Designing a nanobody against a DUF982 domain protein: worked problems

The target is a DUF982 domain-containing protein from Pseudaminobacter manganicus, and the binder is a nanobody, a single antibody domain of 124 residues.

Target sequence: MNRLQFFSSVRVSRGSGHPVEDIENVAEALAFLREWPVGRRGPVYRCAFNCCSAAMAMQMTAEEARKSFTGFARITGLLVDSGTPPLPVGREAKPGTLAH

Starting nanobody sequence: EVQLVESGGGLVRAGGSLRLSCAASLRIPSSRGFILGWFRQDPGKEREFVAAILPAVGVTSYPDSVKGRFTISKDNARNAVYLQMNNLKPEDTAVYYCAVTKKASYRAEDYDYWGQGTQVTVSS

The two are predicted to dock like this:
């Protein structure tokens, strides 16, 4: 059992023109937070960092850490909603593309 | 590819202390969630998690069996990680390995690069 894995990834983007990143576990969340600009590390950042650090130390669950990281991503405008992205038009006709 | 070399093992009486070192042949990345772990193994048994550090941020983790007695730390200047082992018990006798992974895990099977190990023997 992987105690630090998120049940579902948190999808984040740094802005238009940047790729979507899937944050799948506590260690990736902490690495992302470490790269966050020092001058923008307010209370919601600190909460996410502290919760993810507690999860690394086995003092909090990965899902509690995921919730705190998601809150950070939402407040800072990074969160990408889980809506279904449009499929690119591919030449291989898959059964799912003909579901109607 | 990372090469890991452990050192600092030896024979010590119960209650004593040892400091293990893990030196890496390449700079361990400070980004992207690499975890360095210490494991130990008795003959015929699976490797047991002992300590971990996330070098990018300095967060550490320990199982209850060593918590309060063992401390993992990082020396960025020497590109090395240390395991300080205090108040050693005969039950701590094992081969100690350092290992690294990009997975968020403390399970030995999730580690991709391992050192060759260093013997620690604690006499009563």
């Amino acid at each position: 059992m992987n105690r630090l894995q998120f049940f579902s990834s948190v999808r984040v983007s740094r802005g238009s023109g940047h790729p979507v990143e899937d944050i799948e576990n506590v260690a990736e969340a902490l690495a992302f937070l470490r790269e966050w600009p020092v001058g923008r590390r307010g209370p919601v950042y600190r909460c996410a960092f502290n919760c993810c650090s507690a999860a690394m130390a086995m003092q909090m669950t990965a899902e509690e850490a995921r919730k705190s990281f998601t809150g950070f991503a939402r407040i800072t405008g990074l969160l990408v909603d889980s809506g279904t992205p449009p499929l690119p038009v591919g030449r291989e006709a898959k059964p799912g593309t003909l579901a109607h | 590819e990372v090469q890991l070399v452990e050192s600092g093992g030896g024979l010590v009486r119960a209650g004593g202390s040892l400091r293990l070192s893990c030196a890496a042949s390449l700079r361990i990345p400070s980004s992207r969630g690499f975890i360095l772990g210490w494991f130990r193994q008795d003959p015929g048994k699976e490797r047991e998690f002992v300590a971990a550090i996330l070098p990018a941020v300095g967060v550490t983790s320990y199982p209850d069996s060593v918590k309060g007695r063992f401390t993992i730390s990082k020396d960025n200047a020497r590109n090395a990680v240390y395991l300080q082992m205090n108040n050693l018990k005969p039950e701590d006798t094992a081969v100690y390995y350092c290992a690294v992974t990009k997975k968020a895990s403390y399970r030995a099977e999730d580690y991709d690069y391992w050192g060759q190990g260093t013997q620690v023997t604690v006499s009563s």

Residues are numbered sequentially along each chain as shown, not by an antibody scheme. Every structure and every binding outcome below is a computer prediction; nothing has been measured.

The site on the target is built mainly from two helices. One carries A27, E28, L30, A31, R34 and E35; the other carries F49, S53, M56 and A57. Strand residues E21 and I23 and loop residues N2, R3, L4, Q5, R14, N25, M58 and Q59 complete it. It therefore offers a nonpolar surface with charged groups around it. The starting nanobody meets it with all three of its binding loops, CDR1, CDR2 and CDR3. In the problems, each substitution is made on the working design, meaning the best design so far.

Problem. G33 of the binder lies in CDR1 and has no side chain beyond a hydrogen. If G33E were adopted, would it be worth keeping for binding purposes?

Solution. No, predicted binding declines with it, and by a wide margin, so the starting design remains the working design. G33 sits lightly against the target's A27 and A31. With E33 the model gives no reliable placement, so there are no new contacts to read. A likely reason is that a bulky, charged side chain suits neither the small space nor the two alanines.

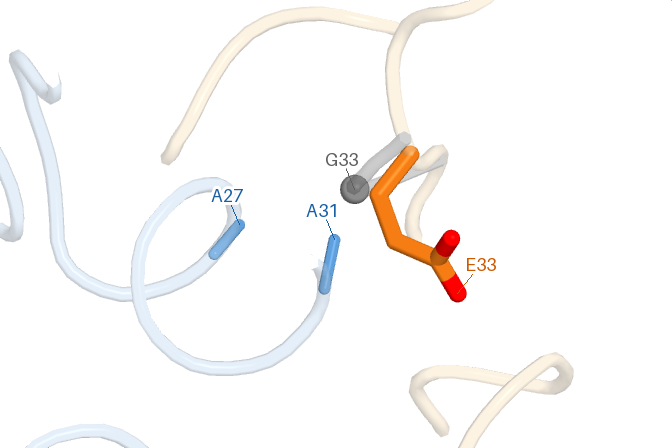
Close-up of G33E with target residues A27 and A31; the old side chain is gray, the new one orange and the target's residues blue. Dashes in these pictures mark polar contacts in a single prediction; some don't hold up in repeat predictions, and the text doesn't count them.

Problem. Aspartate is shorter than glutamate but carries the same charge. Is the G33D variant predicted to bind the target more strongly?

Solution. No, it appears to bind far more weakly, and the working design is unchanged. The glycine's light contact with A27 and A31 is again replaced by an arrangement too uncertain to interpret. Since the shorter acid also fails in the prediction, negative charge beside nonpolar alanines may be part of the trouble.

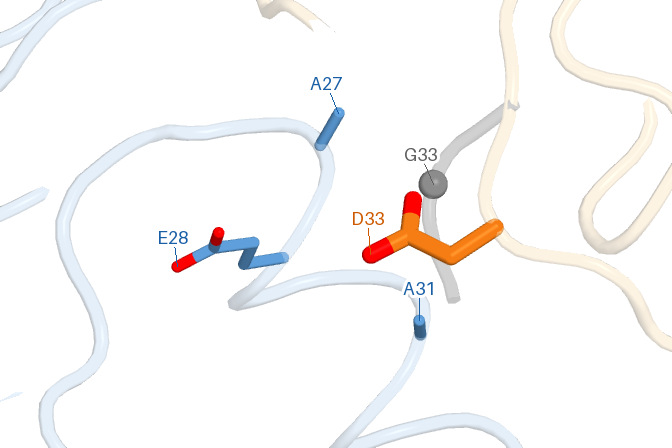
Close-up of G33D, laid onto the earlier design's pose, with target residues A27, E28 and A31.

Problem. S105 is a small polar residue in the binder's CDR3. If we make S105L, do we lose affinity?

Solution. Yes, predicted affinity falls a long way, and S105 stays. The serine only grazes the target's N2 and L4. The leucine variant has no dependable modelled position, so its contacts are unknown. Leucine is much larger than serine, and the extra bulk may not fit here.

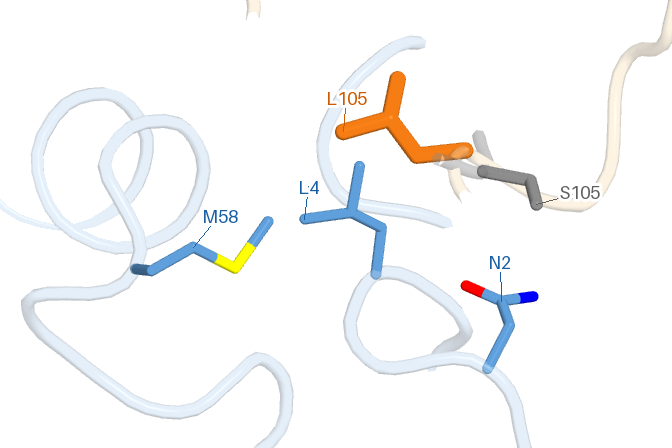
Close-up of S105L with target residues N2, L4 and M58.

Problem. R32, in CDR1, is positively charged, and lysine would keep that charge. Can the R32K variant out-bind the working design?

Solution. No, it ties: the two are predicted to bind about equally, and the working design keeps its arginine. R32 forms a salt bridge with the target's E21, whereas K32 shows no lasting contact. The contacts alone would suggest a loss. Keeping the positive charge near an acidic residue may be what preserves the predicted binding.

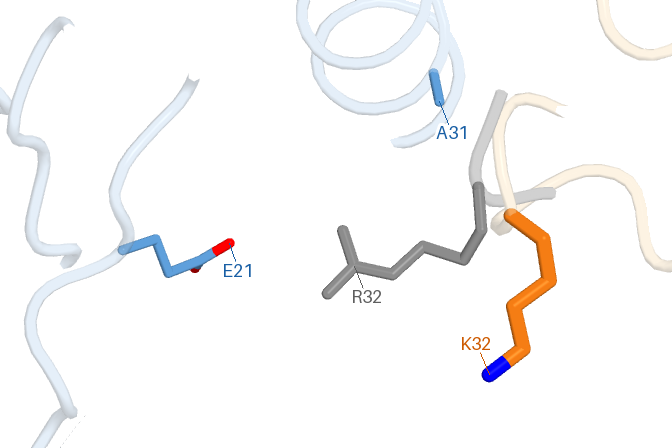
Close-up of R32K with target residues E21 and A31.

Problem. T60 belongs to CDR2. If T60G were adopted, removing its side chain, would it be worth keeping for binding purposes?

Solution. No, predicted binding declines with it, and the substitution is dropped. T60 has only a faint contact with the target's A57, and the glycine version cannot be placed with any certainty. Glycine makes a backbone more flexible, which may loosen this loop, though the contacts do not show it.

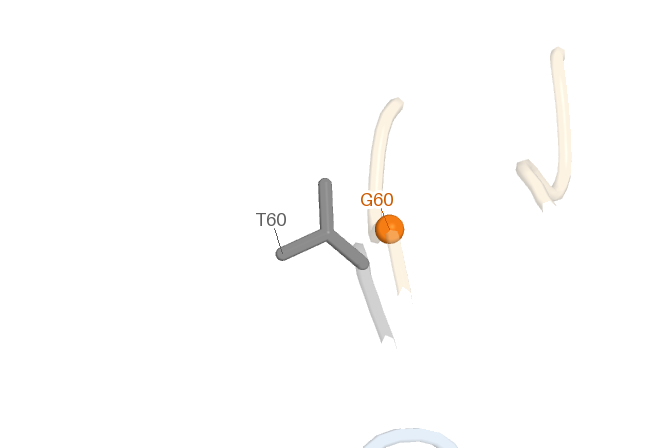
Close-up of T60G, with no target residue close enough to be drawn.

Problem. S31 is a small polar residue of CDR1, next to R32. Is the S31Y variant, with its large aromatic ring and hydroxyl, predicted to bind the target more strongly?

Solution. Yes, it appears to bind more strongly, and Y31 is carried forward in the working design. The serine makes no lasting contact. The tyrosine hydrogen-bonds to the target's E28 and also rests against it. Its size and polar hydroxyl plausibly let it reach a residue that serine does not.

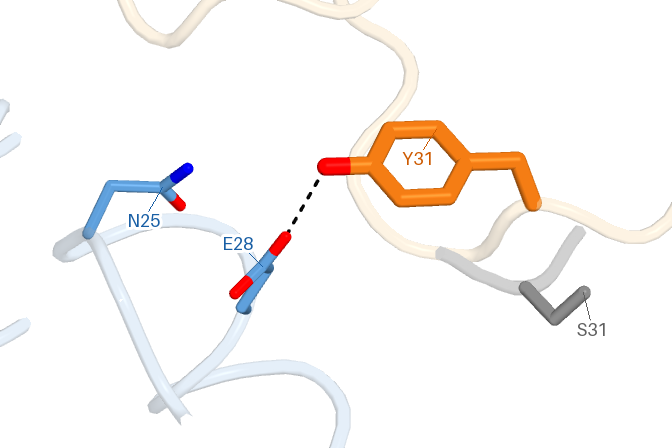
Close-up of S31Y, with the old binder laid onto the new pose, and target residues N25 and E28.

Problem. Return to S105 in CDR3, now with Y31 in place. If we make S105Y, do we lose affinity?

Solution. Yes, affinity is predicted to fall sharply, and the serine is retained. It brushes N2 and L4 of the target, while Y105 has no trustworthy modelled placement. Tyrosine keeps a hydroxyl, as serine does, so the likelier obstacle is its size.

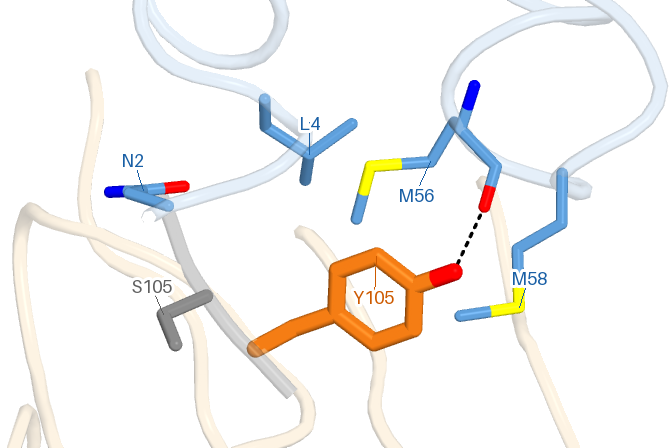
Close-up of S105Y with target residues N2, L4, M56 and M58.

Problem. Threonine is serine with one extra methyl group. Can the S105T variant out-bind the working design?

Solution. No, it falls short in the prediction, though not by the wide margin seen with leucine and tyrosine. The working design is unchanged. T105 touches N2 and L4 as lightly as S105 does, so the listed contacts do not explain the loss. Even a small increase in bulk may be unwelcome.

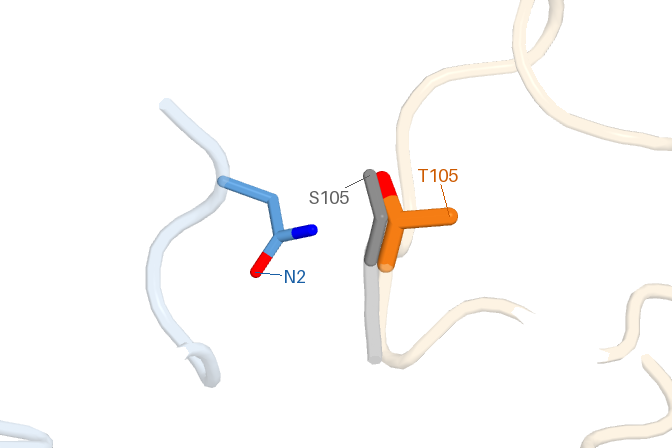
Close-up of S105T with target residue N2.

Problem. Two CDR1 residues change together: R32 loses its charge and I35 gains an aromatic ring. If R32P/I35F were adopted, would it be worth keeping for binding purposes?

Solution. No, predicted binding declines greatly, and neither substitution is kept. In the working design R32 forms salt bridges with the target's E21 and E35 and lies against A31, despite having the like-charged R14 nearby. I35 lightly touches L4, A27 and M56. The variant's placement is too uncertain to show what replaces these contacts. Proline cannot supply arginine's charge, a plausible cause, but the pair does not reveal which change does the harm.

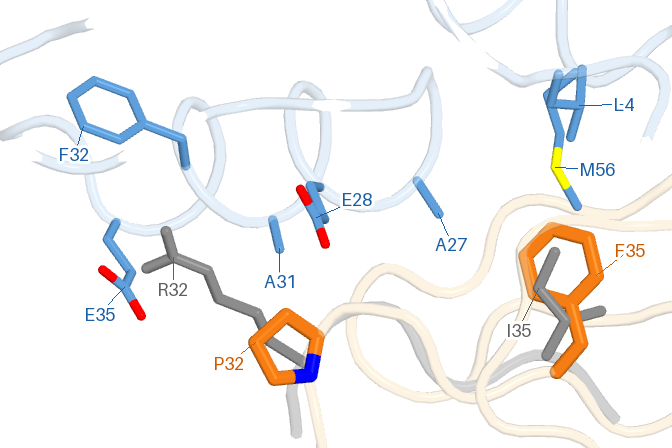
Close-up of R32P/I35F with target residues L4, A27, E28, A31, F32, E35 and M56.

Problem. P55 sits in CDR2, beside L54. Is the P55V variant predicted to bind the target more strongly?

Solution. Yes, it appears to bind more strongly, so V55 joins Y31 in the working design. Neither the proline nor the valine makes a lasting contact with the target, and the contacts leave the gain unexplained. An effect on the shape of the loop is possible but not shown.

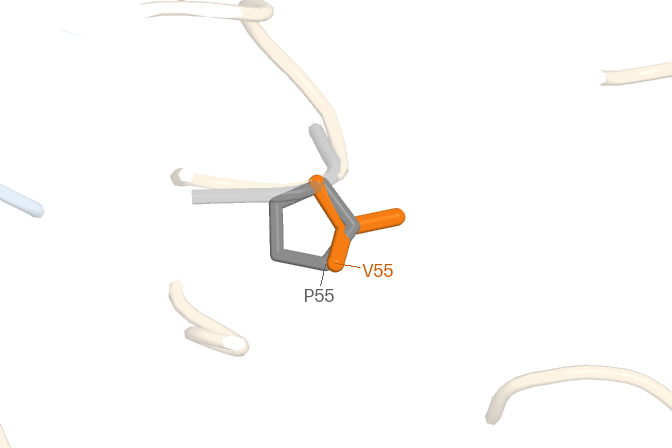
Close-up of P55V, with no target residue close enough to be drawn.

Problem. L54 of CDR2 could become isoleucine, equally nonpolar and equal in size but branched differently. If we make L54I, do we lose affinity?

Solution. Yes, the predicted affinity falls, and leucine stays. L54 packs against the target's A27 and L30. I54 does the same and adds M56, but elsewhere the binder's V59 loses its packing on S53. The nonpolar character is unchanged, so the difference in side-chain shape may matter.

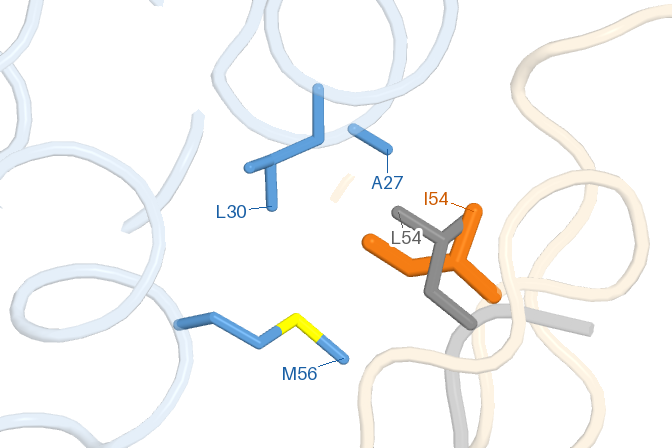
Close-up of L54I with target residues A27, L30 and M56.

Problem. Two CDR3 positions change at once: K103 becomes the other long basic residue, and Y106 gives up its ring and hydroxyl. Can the K103R/Y106L variant out-bind the working design?

Solution. Yes, it is predicted to, and both substitutions are carried forward. K103 has no lasting contact, while R103 lightly meets the target's Q5. Y106 packs on L4 and M58, and its side chain hydrogen-bonds to the backbone of M56. L106 instead packs on N2 and M58 and pairs with N2 backbone to backbone. The binder's A104 also gains a backbone-to-backbone hydrogen bond with L4, its F49 packs on M58, and Y31 packs on E28. Nonpolar leucine plausibly suits M58, but the two changes came together and their shares cannot be separated.

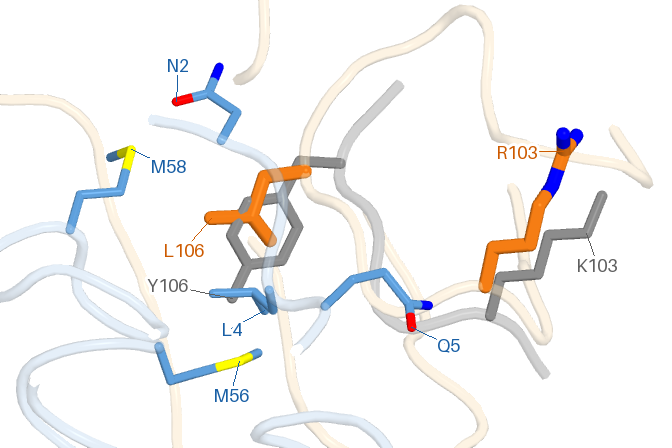
Close-up of K103R/Y106L with target residues N2, L4, Q5, M56 and M58.

Problem. V57 is a nonpolar residue of CDR2. If V57E were adopted, would it be worth keeping for binding purposes?

Solution. No, predicted binding declines severely, and valine remains. V57 packs on the target's L30, A31, R34 and F49. E57 keeps the first three but loses F49. L54 gains packing on M56, yet Y31 loses both its contacts with E28, and A104 loses its hydrogen bond with L4. A charged group is probably a poor match for this largely nonpolar surface, even with R34 close by.

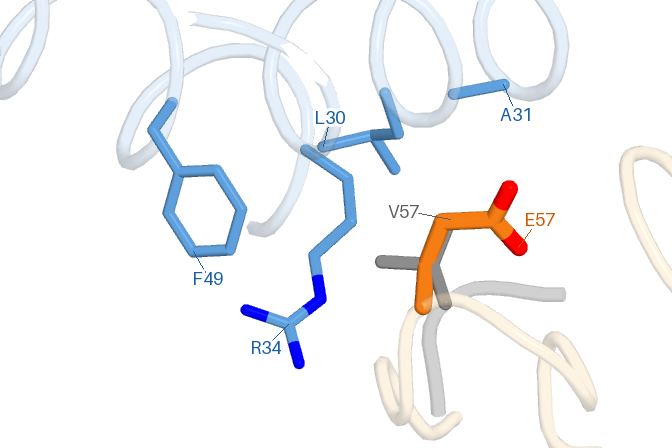
Close-up of V57E with target residues L30, A31, R34 and F49.

Problem. R32 could also give way to a nonpolar side chain. Is the R32I variant predicted to bind the target more strongly?

Solution. No, it appears to bind much more weakly, and the arginine stays. R32 makes salt bridges with E21 and E35 and packs on A31; I32 keeps only the packing. The backbone of A56 gains a hydrogen bond to R34, but Y31 loses its contacts with E28, and L106 its packing on N2. The missing positive charge is a reasonable explanation, consistent with lysine having held its own here.

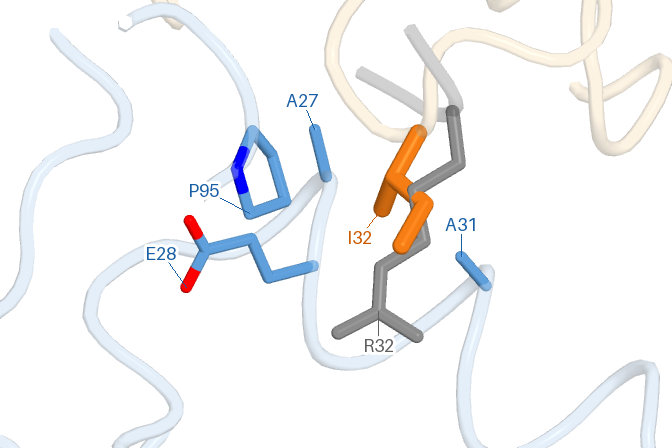
Close-up of R32I, with the old binder laid onto the new pose, and target residues A27, E28, A31 and P95.

Problem. Y31 faces an acidic residue, E28, and arginine carries the opposite charge. If we make Y31R, do we lose affinity?

Solution. Yes, affinity is predicted to drop heavily, and tyrosine is kept. Its hydrogen bond and packing with E28 disappear, and R31 finds no lasting partner. A104 loses its hydrogen bond with L4, and the binder's R107 no longer packs on the target's R3. Opposite charge alone evidently does not secure a modelled contact; the aromatic ring may matter too.

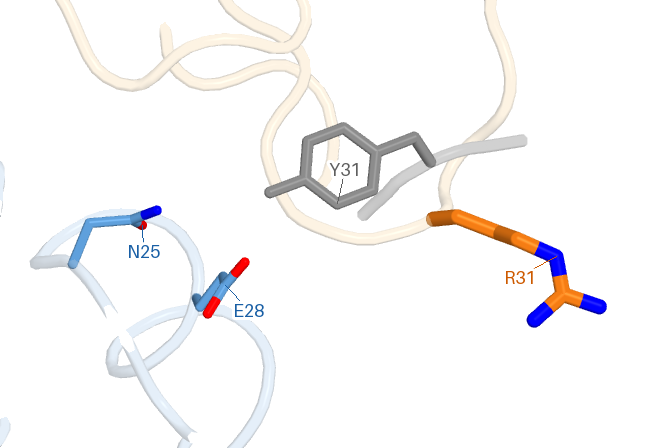
Close-up of Y31R with target residues N25 and E28.

Problem. G33 in CDR1 and L106 in CDR3 change together, both to nonpolar side chains. Can the G33M/L106I variant out-bind the working design?

Solution. No, it falls far short in the prediction, and both original residues stay. G33 lightly touches A27, while L106 packs on N2 and M58 and shares a backbone-to-backbone hydrogen bond with N2. No reliable arrangement emerges for the variant. Methionine's bulk at a glycine position is a plausible difficulty, but the pair leaves the blame unassigned.

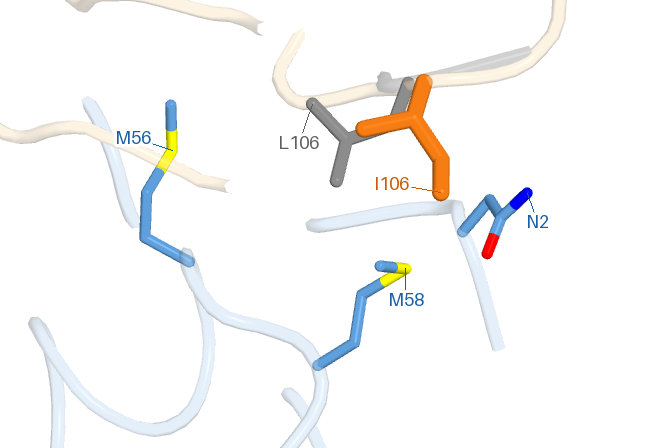
Close-up of L106I, laid onto the earlier design's pose, with target residues N2, M56 and M58.

Problem. Two CDR1 residues become leucine. If Y31L/I35L were adopted, would it be worth keeping for binding purposes?

Solution. No, predicted binding declines by a large margin, and the working design stands. Y31 hydrogen-bonds to and packs on E28, and I35 packs on M56. The variant yields no dependable placement in which to look for replacements. Leucine has no hydroxyl with which to hydrogen-bond to E28, a possible cause, though the change at I35 may contribute.

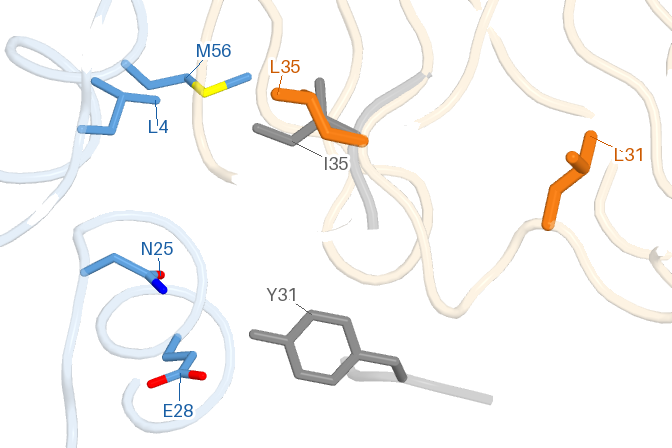
Close-up of Y31L/I35L, laid onto the earlier design's pose, with target residues L4, N25, E28 and M56.

Problem. Y31 in CDR1 becomes proline while T60 in CDR2 becomes lysine. Is the Y31P/T60K variant predicted to bind the target more strongly?

Solution. No, it appears to bind far more weakly, and neither substitution is adopted. P31 has none of tyrosine's contacts with E28. K60 touches M56 and A57 as faintly as T60 does. Losing the polar, aromatic side chain at 31 fits the decline, but an effect of K60 cannot be excluded.

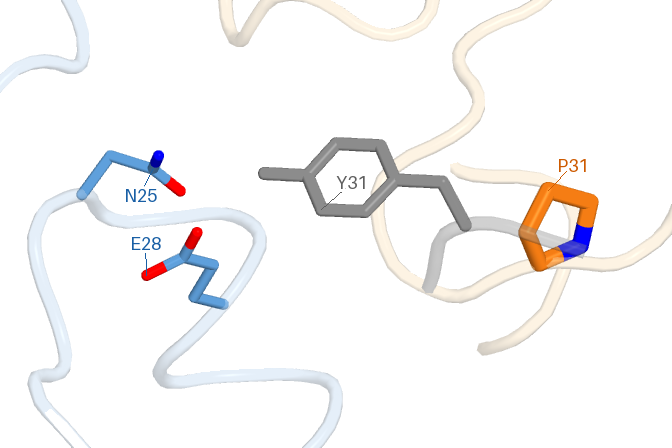
Close-up of Y31P with target residues N25 and E28.

The best design overall is therefore the working design reached with K103R/Y106L. It carries S31Y, P55V, K103R and Y106L, and is predicted to bind far better than the starting nanobody.

Final nanobody sequence: EVQLVESGGGLVRAGGSLRLSCAASLRIPSYRGFILGWFRQDPGKEREFVAAILVAVGVTSYPDSVKGRFTISKDNARNAVYLQMNNLKPEDTAVYYCAVTKRASLRAEDYDYWGQGTQVTVSS

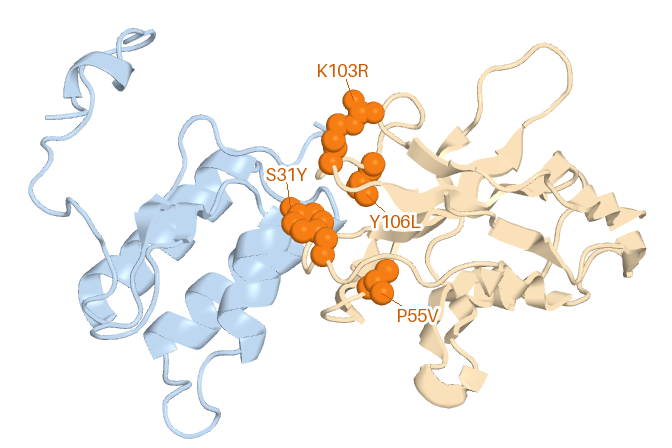
The whole final complex, with the target pale blue, the binder pale orange, and the side chains that differ from the start shown as orange spheres.

What does this target want from a binder? In CDR1, the predictions favor a positive charge at 32, near E21 and E35: lysine matches arginine, while isoleucine does far worse. They favor tyrosine at 31, beside E28, over serine and arginine; leucine and proline also fare badly there, but only in pairs. Position 33 is best left as glycine, since both acids do far worse and methionine fails in a pair. I35 packs on M56, but its own needs remain unsettled because it changed only in company.

In CDR2, nonpolar side chains at 54, 57 and 59 cover the surface around A27, L30, F49 and M56. Leucine is favored over isoleucine at 54, and glutamate should be avoided at 57. Valine is favored over proline at 55, for reasons the contacts do not show. Threonine at 60 is favored over glycine.

In CDR3, serine at 105 is favored over threonine, leucine and tyrosine, so added bulk is best avoided. Leucine at 106, packing on N2 and M58, belongs to the best design, but its benefit cannot be separated from that of R103. Nearby, A104 holds L4 through its backbone, and D110 forms a salt bridge with R3. Overall, the predictions favor a nonpolar center, well-placed charges around it, and little extra bulk where the fit is already close.